A lone arginine stands out from the leucines along the helical binding face of the target, a four helix bundle protein from an unclassified Microcoleus. The binder is a 121-residue nanobody, numbered sequentially rather than by an antibody scheme. Nothing here has been tested at the bench: all structures and binding effects are computed.

Target sequence: MSHREQYIWQRGIYLCQLCYELTKSFHPSELYGITSQIRCASVSIPANIAEGYGRVTRQEYIRYLRIALGSLRELDTHLVISEKVGFAAL

Starting nanobody: EVQLVESGGGLVQPGGSLRLSCAASGSISSLYILAWYRQAPGKGRELVAGIYLLPIIKYADSVKGRFTISRDNAKNTLYLQMNSLRPEDTAVYYCAFEGILPLGGGPSDYWGQGTLVTVSS

A model of the two together, with the target as the first chain:
Amino acid sequence: MSHREQYIWQRGIYLCQLCYELTKSFHPSELYGITSQIRCASVSIPANIAEGYGRVTRQEYIRYLRIALGSLRELDTHLVISEKVGFAAL
Amino acid sequence: EVQLVESGGGLVQPGGSLRLSCAASGSISSLYILAWYRQAPGKGRELVAGIYLLPIIKYADSVKGRFTISRDNAKNTLYLQMNSLRPEDTAVYYCAFEGILPLGGGPSDYWGQGTLVTVSS
């Protein structure tokens, strides 16, 4: 694993931690709603980075990074929604 | 490629205020952590404030309640409003755009050259 790939994974882990911290304050009625969606998307980011790291070919590695990017963009959307409906404050 | 240019540093008395700006140029195709770091003489570089994804913003404990990080997407500019400045805030401040998932062939992280902030009476 190159230093860059390890750093990206660590960044993904920390983002996931921050998402769990943020969603602890959300109303319990969202536990299986937006809270679950945010946590699931956030976990998928470092998980797919790690899966790509184990691949033999560069093309397979990039495929898993694209999956992680999709999860990152989904997470970004959920966070925007959370702010706009008043679950999260800036 | 992204280039970052900081401005707004200078000499200020304790209790004063400064606003740092970081202008970004270039096309940005992936999500970045937008951050301010600082490095005091003889010390390592430390995170001051970072926008991970809105509304997720983190501050160093030493600056909470005094500093505010923000961005202007229309101007592609990151800001750090520094209030109630203390001598221990003296440092070179760096802007950083840290790629979360860079898929291109270029560098994943971009750094400015730094702007000096001196807090002294």
């Amino acid at each position: 694993m190159s230093h860059r790939e390890q750093y990206i994974w660590q960044r993904g882990i920390y983002l996931c931690q921050l998402c769990y911290e943020l969603t602890k304050s959300f109303h319990p009625s969202e536990l299986y709603g937006i809270t679950s969606q945010i946590r699931c998307a956030s976990v998928s980011i470092p998980a797919n980075i790690a899966e790509g790291y184990g691949r033999v070919t560069r093309q397979e590695y990039i495929r898993y990074l694209r999956i992680a990017l999709g999860s990152l963009r989904e997470l970004d959307t959920h966070l925007v929604i959370s702010e706009k409906v008043g679950f999260a404050a800036l | 490629e992204v280039q970052l240019v900081e401005s707004g540093g200078g000499l200020v008395q304790p209790g004063g205020s400064l606003r740092l700006s970081c202008a970004a140029s270039g096309s940005i195709s992936s999500l970045y952590i937008l951050a301010w770091y600082r490095q005091a003489p003889g010390k390592g570089r430390e995170l001051v404030a970072g926008i991970y994804l809105l509304p997720i913003i983190k501050y160093a404990d030493s600056v909470k309640g005094r500093f505010t990080i923000s961005r202007d997407n229309a101007k592609n500019t990151l800001y750090l409003q520094m209030n109630s400045l203390r001598p221990e805030d003296t440092a070179v401040y760096y802007c950083a755009f840290e790629g979360i998932l860079p898929l291109g062939g270029g560098p994943s992280d971009y750094w400015g050259q730094g702007t000096l902030v001196t807090v002294s009476s």

Initially, the binder's CDR1 lies against target Leu72 and Asp76, CDR2 covers the patch around target Leu18 and Leu79, and CDR3 forms salt bridges to target Arg11. Each mutant is compared with the template, the best design so far, and its mutations carry forward only if it improves on it.

## Mutant 1

Under Leu54→Phe, Ile56→Trp, Ser108→Asn and Asp109→Gln, predicted affinity falls sharply. Ile56 packs against target Leu18, Cys19, Leu22 and Leu79, whereas Trp56 finds no stable contact in the shifted pose. Phe54 trades target Leu90 for Glu83, and neutral Gln109 forfeits a salt bridge to target Arg11. Both hydrophobic and ionic losses probably contribute.

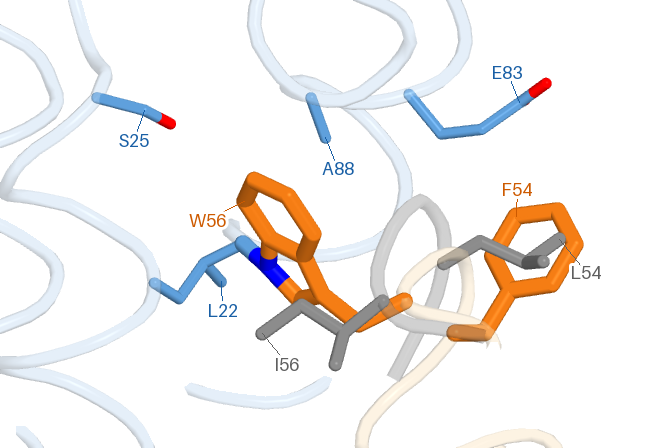
Ile56→Trp and Leu54→Phe near target Leu22 and Glu83, with the old binder overlaid on the new pose; old side chains are gray, new ones orange and target residues blue. The close-ups each come from a single predicted structure, whose polar contacts are dashed; the text goes by what most predictions agree on, which may be fewer bonds.

## Mutant 2

In the presence of Tyr52→Leu, Leu54→Val, Ile56→Gln and Lys58→Leu, modelled binding appears greatly diminished. No reliable pose emerges, so the template's contacts are the only guide. Polar glutamine replaces the isoleucine on the target's leucine patch, while Leu58 cannot reproduce the lysine's salt bridge to target Glu21.

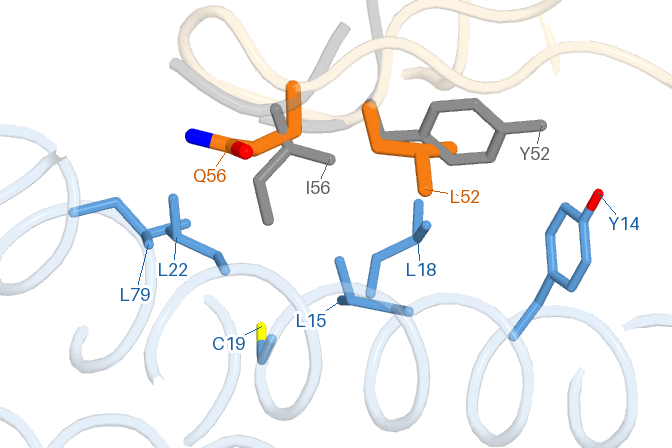
Ile56→Gln and Tyr52→Leu near target Tyr14, Leu18, Leu22 and Leu79.

## Mutant 3

With Ser30→Ala and Leu101→Val, predicted binding improves, and this mutant becomes the template. The pose shifts. Ser30 has no persistent partner, but Ala30 packs on target Leu79 and hydrogen-bonds through its backbone to target Asp76. Position 101 leaves target Ile49, Ala68, Leu69 and Leu72 for Arg11 and Leu15. Binder Leu31 also gains target Leu15 and Leu75, suggesting that CDR1 seats more closely.

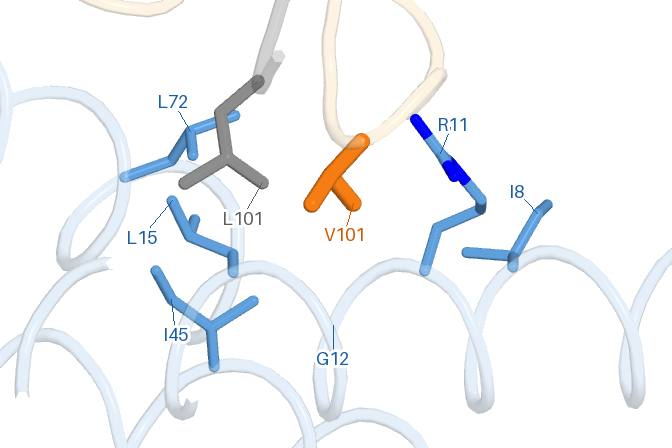
Leu101→Val near target Arg11, Leu15 and Leu72, with the old binder overlaid on the new pose.

## Mutant 4

According to the prediction, the Ile33→Thr, Gly105→Tyr mutant binds worse than the template. Tyr105 turns a glancing contact with target Leu69 into packing, but Thr33 gives up a faint touch on target Arg11, and binder Leu54 loses target Leu79. These modest changes do not clearly explain the decline.

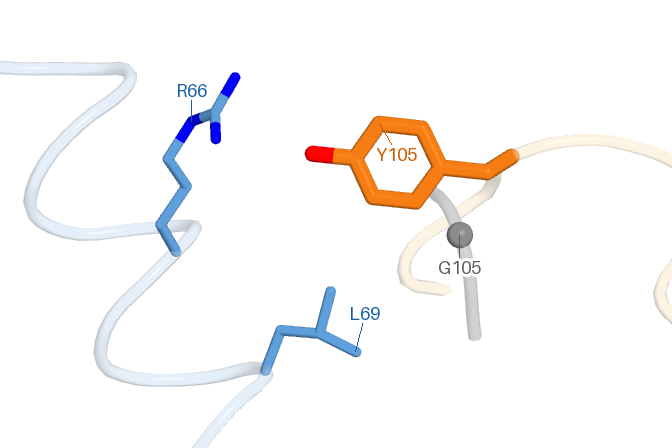
Gly105→Tyr near target Arg66 and Leu69.

## Mutant 5

Modelling suggests that, upon Ser29→His, Ile56→Arg, Gly104→Val and Gly106→Tyr, the binder loses affinity. Arg56 forms a salt bridge with target Glu21 but exchanges target Leu22 for Leu18. His29 and Tyr106 both hydrogen-bond to target Asp76, while binder Ala30 loses its backbone bond there and Leu31 leaves target Leu75. The new contacts apparently fail to repay those displaced.

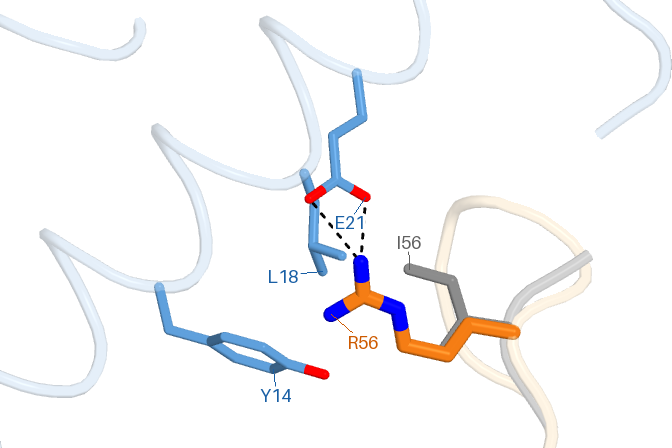
Ile56→Arg near target Tyr14, Leu18 and Glu21, with the old binder overlaid on the new pose.

## Mutant 6

If Leu31→Ile and Val101→Arg are introduced, the predicted result is severe impairment. The complex cannot be modelled with confidence. In the template, Leu31 nests among target Leu15, Leu72, Leu75 and Leu79, where a differently branched side chain may fit poorly. Val101 rests on target Arg11 and Leu15, so arginine there could bring like charges together.

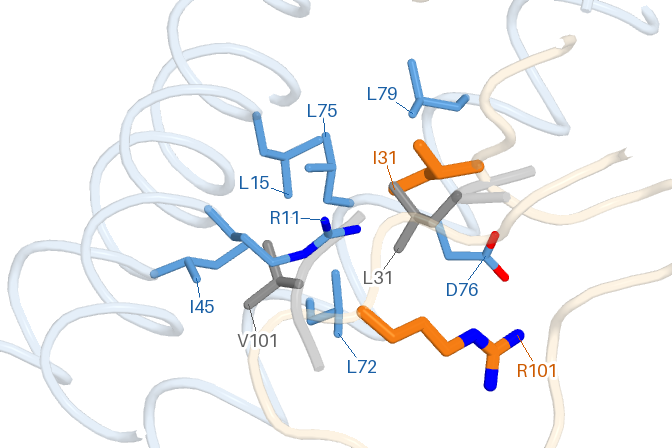
Leu31→Ile and Val101→Arg near target Arg11, Leu15, Leu72 and Leu79.

## Mutant 7

Under Ile28→Thr and Pro55→Ala, computed affinity goes up, giving a new template. Position 28 has no lasting contact with either side chain. Position 55 moves from target Leu22 to Leu90, which binder Ile51 and Ile57 now reach too. Removing the proline may let CDR2 settle against this target loop, although binder Leu31 loses some packing.

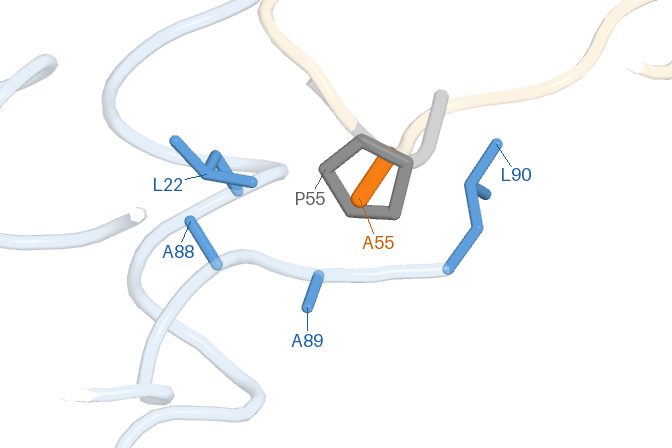
Pro55→Ala near target Leu22, Ala88 and Leu90.

## Mutant 8

In the presence of Ala30→Met, Leu53→Gly, Ile56→Leu and Pro102→His, predicted binding appears much weaker. The model finds no dependable arrangement. Template Leu53 fills the space among target Leu18, Cys19, Leu22 and Leu79, and glycine would leave it empty. That is a plausible cause, but Ile56 and Pro102 also touch the target.

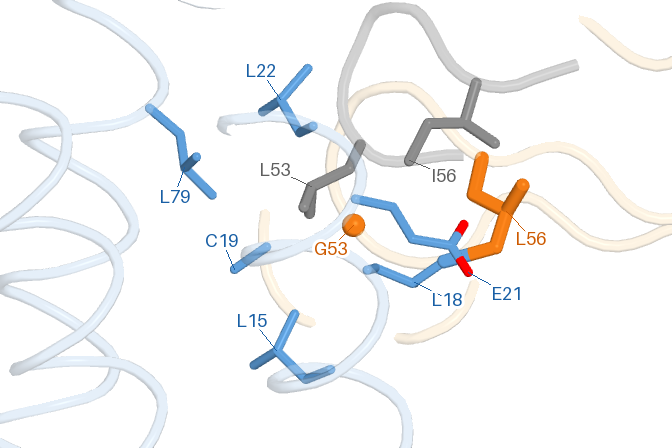
Ile56→Leu and Leu53→Gly near target Leu18, Cys19, Leu22 and Leu79.

## Mutant 9

With Tyr32→Phe, Leu53→Val, Ile57→Tyr and Pro102→Gly, modelled binding deteriorates. Phe32 gains leucine contacts but lacks the hydroxyl that bonds to target Asp76. The shorter Val53 no longer reaches target Cys19, and Tyr57 leaves target Leu90. Gly102 swaps packing on target Tyr7 and Arg11 for a backbone bond to Arg4. Several small losses may add up.

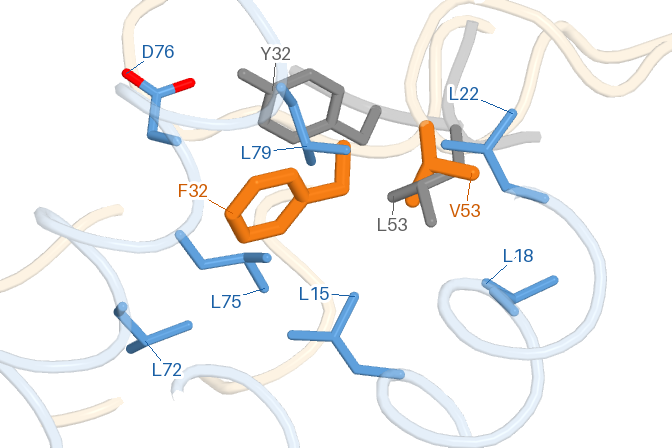
Leu53→Val and Tyr32→Phe near target Leu18, Leu22, Asp76 and Leu79.

## Mutant 10

According to the prediction, the Tyr32→Ser, Leu54→Ile, Gly99→Tyr, Gly105→Pro mutant binds better than the template, and it takes over that role. Ile54 keeps target Leu79 and Ala88 while exchanging charged Glu83 for Leu22, a more natural partner. Ser32 and Pro105 give up hydrogen bonds to target Asp76 and Arg73, and Tyr99 only grazes target Arg11.

Meanwhile, binder Leu31 recovers target Leu75 and Leu79, perhaps using room vacated by Tyr32, and the binder's framework Arg71 forms a salt bridge with target Glu83. No single mutation can be credited.

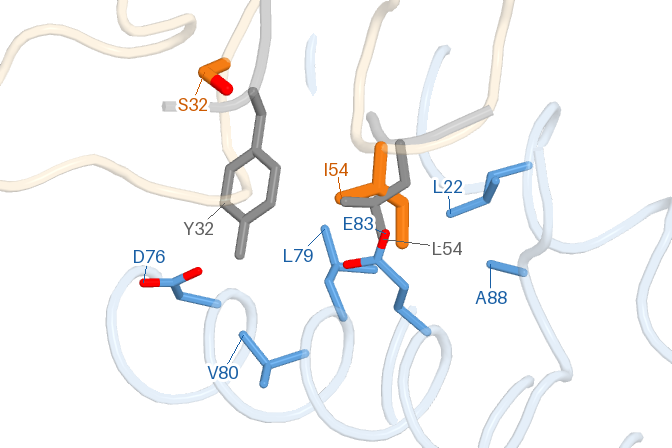
Leu54→Ile and Tyr32→Ser near target Leu22, Asp76, Leu79 and Glu83.

## Mutant 11

Modelling suggests that, upon Leu53→Tyr and Ile100→Phe, the binder loses much of its affinity. Its placement becomes uncertain. Template Leu53 sits in the patch around target Cys19, while Ile100 packs on target Leu15 and bonds through its backbone to Arg11. Aromatic rings may be too bulky at one or both positions.

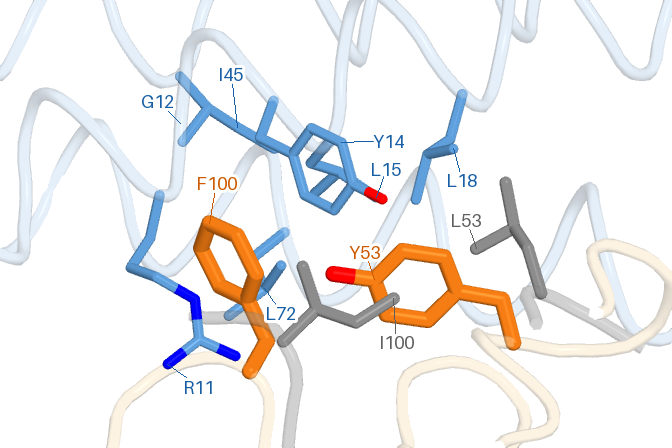
Leu53→Tyr and Ile100→Phe near target Arg11, Tyr14, Leu15 and Leu18.

## Mutant 12

If Ser29→His, Ile54→Val, Ile100→Glu and Pro102→Glu are introduced, a large drop in affinity is expected. Glu100 gains a salt bridge to target Arg11, but binder Glu98 loses its own. Glu102 hardly touches target Ile8, where proline packs. Val54 leaves target Leu22, Leu79 and Ala88 for Glu83, and the bridge from binder Arg71 disappears. The added acids seem to offer little against so much lost packing.

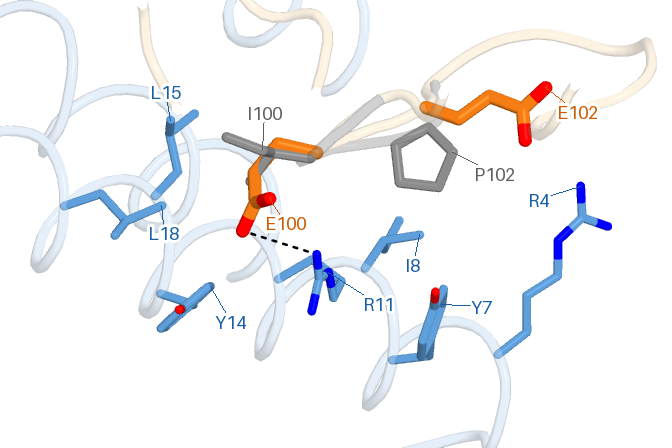
Ile100→Glu and Pro102→Glu near target Arg4, Ile8, Arg11 and Leu15.

## Mutant 13

Under Ala30→Gln and Ile56→His, predicted affinity goes down. Gln30 preserves the alanine's contacts and adds target Val80. His56, however, merely brushes target Glu21, whereas isoleucine packs on Leu18, Glu21 and Leu22. Position 56 is therefore the likelier cause, with the polar ring covering these leucines poorly.

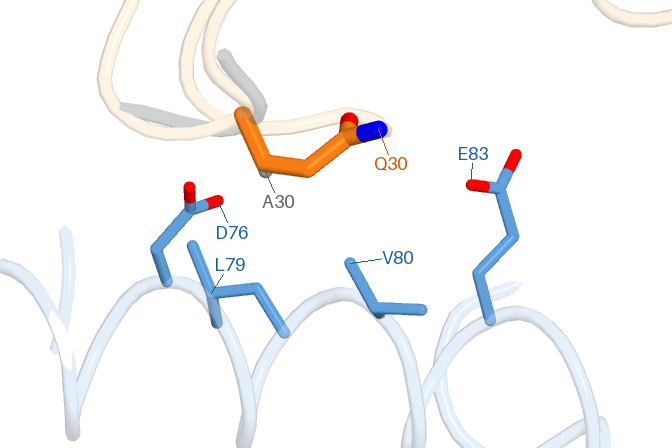
Ala30→Gln near target Asp76, Leu79 and Val80.

## Mutant 14

In the presence of Leu53→Tyr and Ile100→Trp, computed binding appears strongly reduced. Trp100 reaches beyond target Leu15 to Ile8, Gly12, Ile45 and Leu72, but the backbone bond to Arg11 is gone. Binder Val101 and Pro102 lose contacts too, as though the ring displaces its neighbors. Tyr53 trades target Leu22 for Leu15. As in mutant 11, the two aromatic substitutions cannot be judged separately.

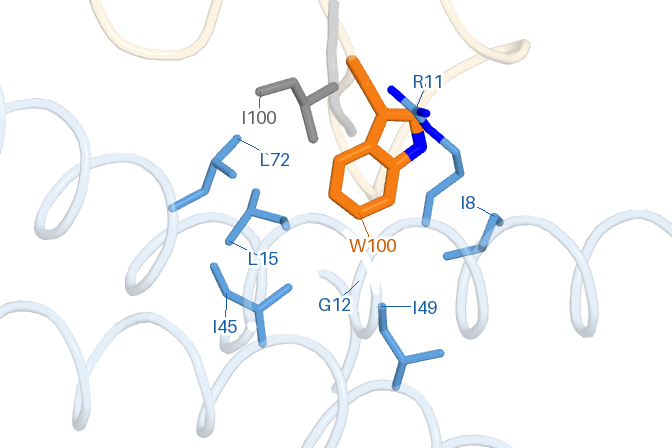
Ile100→Trp near target Ile8, Arg11, Leu15 and Leu72, with the old binder overlaid on the new pose.

## Mutant 15

With Ser29→Thr and Leu103→Phe, predicted binding declines. Thr29 gains a hydrogen bond to target Asp76, and Phe103 adds target Ile49 and Ala68 to the leucine's Ile8, Leu69 and Leu72. Elsewhere, binder Leu31 and Leu53 both lose target Leu79, and Leu53 also loses Leu22. Gains at the edges may come at the center's expense.

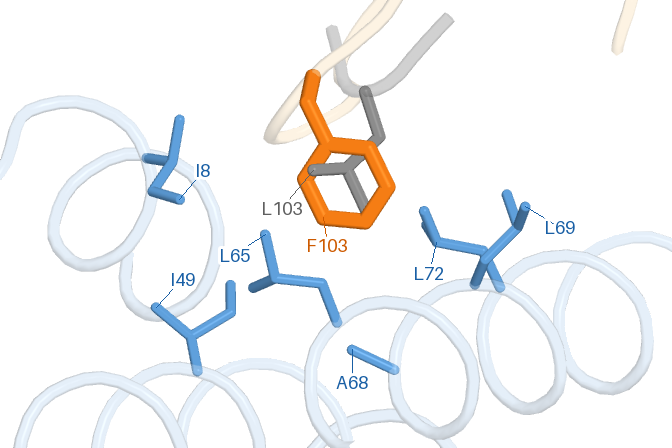
Leu103→Phe near target Ile8, Ile49, Leu69 and Leu72.

## Mutant 16

According to the prediction, the Leu31→Tyr, Val101→Ile mutant binds about as well as the template, which stays in place. Tyr31 keeps target Leu72 and Asp76 but loses Leu75 and Leu79. Ile101 exchanges target Leu15 for Ile8 and Gly12. Binder Ile100 gains target Tyr14 and Leu18 as Pro102 and Leu103 leave target Ile8, so the changes appear to balance.

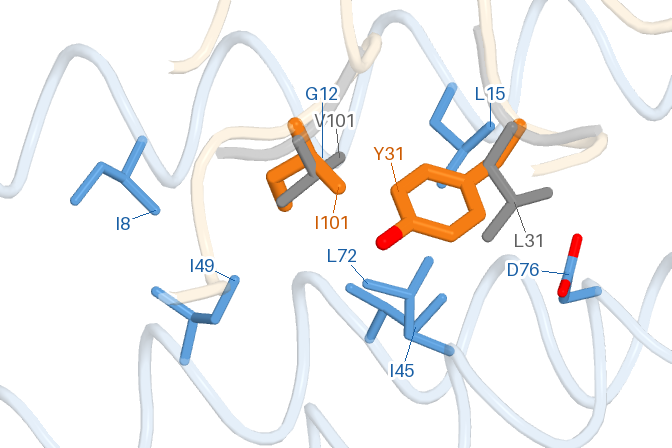
Val101→Ile and Leu31→Tyr near target Ile8, Gly12, Leu72 and Asp76.

## Mutant 17

Modelling suggests that, upon Ser29→Asn, Ala30→Trp, Leu31→Arg and Leu103→Val, the binder gives up affinity. Arg31 forms a salt bridge with target Asp76 but abandons Leu72 and Leu75. Trp30 retains neither the alanine's backbone bond nor its packing, and Val103 touches only target Leu69. The new ion pair probably cannot offset this thinner hydrophobic coverage.

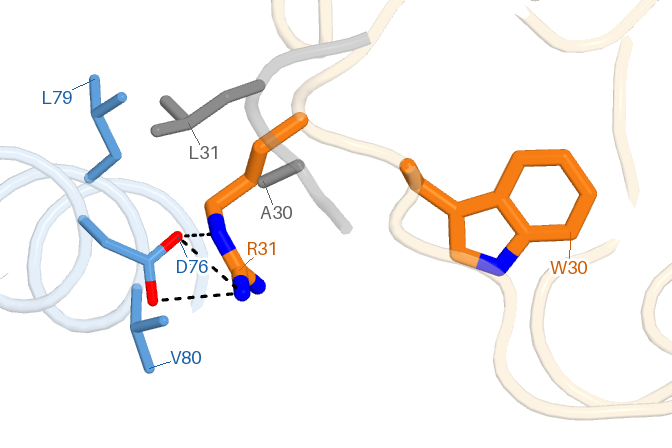
Leu31→Arg and Ala30→Trp near target Asp76, Leu79 and Val80, with the old binder overlaid on the new pose.

## Mutant 18

If Ser29→Gly, Ile33→Val, Ile56→Lys and Leu103→Ile are introduced, the model forecasts a marked loss of binding. Like arginine earlier, Lys56 pairs with target Glu21 and leaves Leu22. Ile103 exchanges target Ile8 for Ile49 and Ala68. Binder Leu53 loses target Leu79, Ile54 loses target Leu22, and the bridge to target Glu83 breaks, pointing to a loosened CDR2.

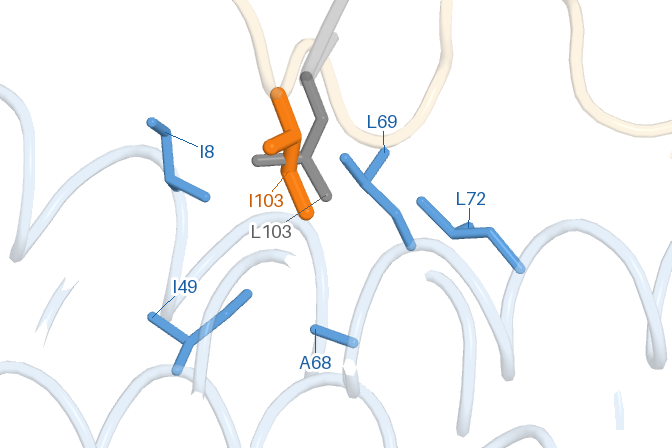
Leu103→Ile near target Ile8, Ile49, Leu69 and Leu72.

## Mutant 19

Under Leu53→Ile and Tyr99→Phe, predicted affinity holds steady, and the template is retained. Ile53 reproduces the leucine's packing on target Leu18, Cys19, Leu22 and Leu79, suggesting that either isomer suits this patch. Phe99 loses only a marginal contact with target Arg11.

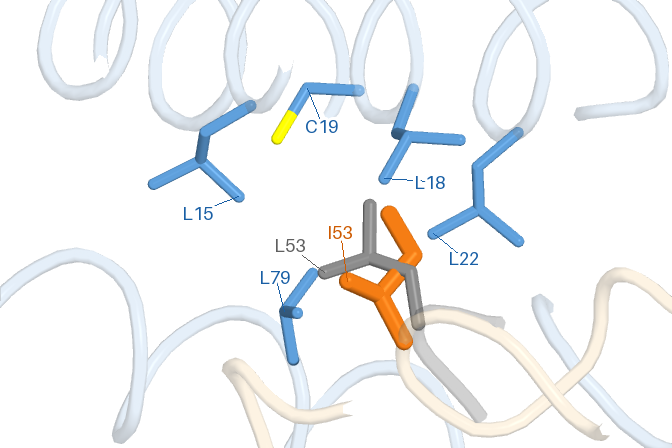
Leu53→Ile near target Leu18, Cys19, Leu22 and Leu79.

## The final design

The best design is mutant 10, which has a confidently modelled interface and is predicted to bind far better than the starting nanobody. It carries Ile28→Thr, Ser30→Ala, Tyr32→Ser, Leu54→Ile, Pro55→Ala, Gly99→Tyr, Leu101→Val and Gly105→Pro.

Final sequence: EVQLVESGGGLVQPGGSLRLSCAASGSTSALSILAWYRQAPGKGRELVAGIYLIAIIKYADSVKGRFTISRDNAKNTLYLQMNSLRPEDTAVYYCAFEYIVPLGPGPSDYWGQGTLVTVSS

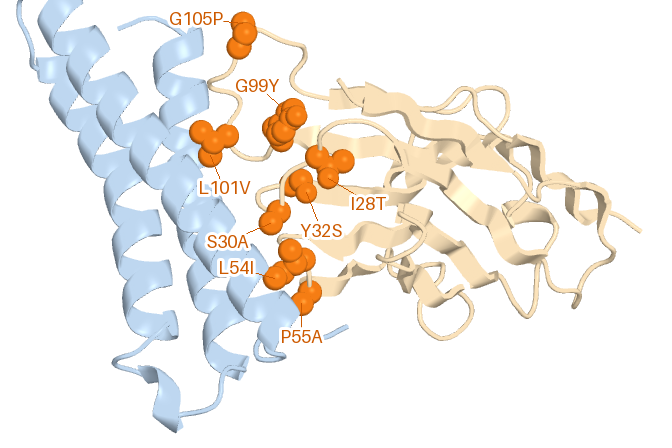
The final complex, with the target pale blue, the binder pale orange and side chains that differ from the start as orange spheres.

## What the target wants

The predictions favor mid-sized aliphatic side chains across the target's leucine-rich face. In CDR2, that means leucine or isoleucine at position 53, against target Leu18, Cys19, Leu22 and Leu79, flanked by Ile54, a small Ala55 and Ile56. In CDR1, Ala30 and Leu31 cover target Leu72, Leu75 and Leu79, although tyrosine at 31 is tolerated alongside Ile101. In CDR3, Ile100, Val101, Pro102 and Leu103 span target Ile8, Leu15, Leu69 and Leu72.

A few polar anchors frame this packing. Binder Glu98 and the Ile100 backbone hold target Arg11, the Pro102 backbone meets target Arg4, and the Ala30 backbone meets target Asp76. The binder's framework Arg71 and Asn73 engage target Glu83.

The predictions disfavor polar or bulky replacements for binder Ile56, shrinking position 53, aromatic rings at 53 and 100 together, and new charges at positions 100 to 102. Every mutant carries several changes, so these preferences remain inferences. The recurring pattern is that an extra salt bridge or a larger ring does not raise predicted affinity when it disturbs the existing hydrophobic fit.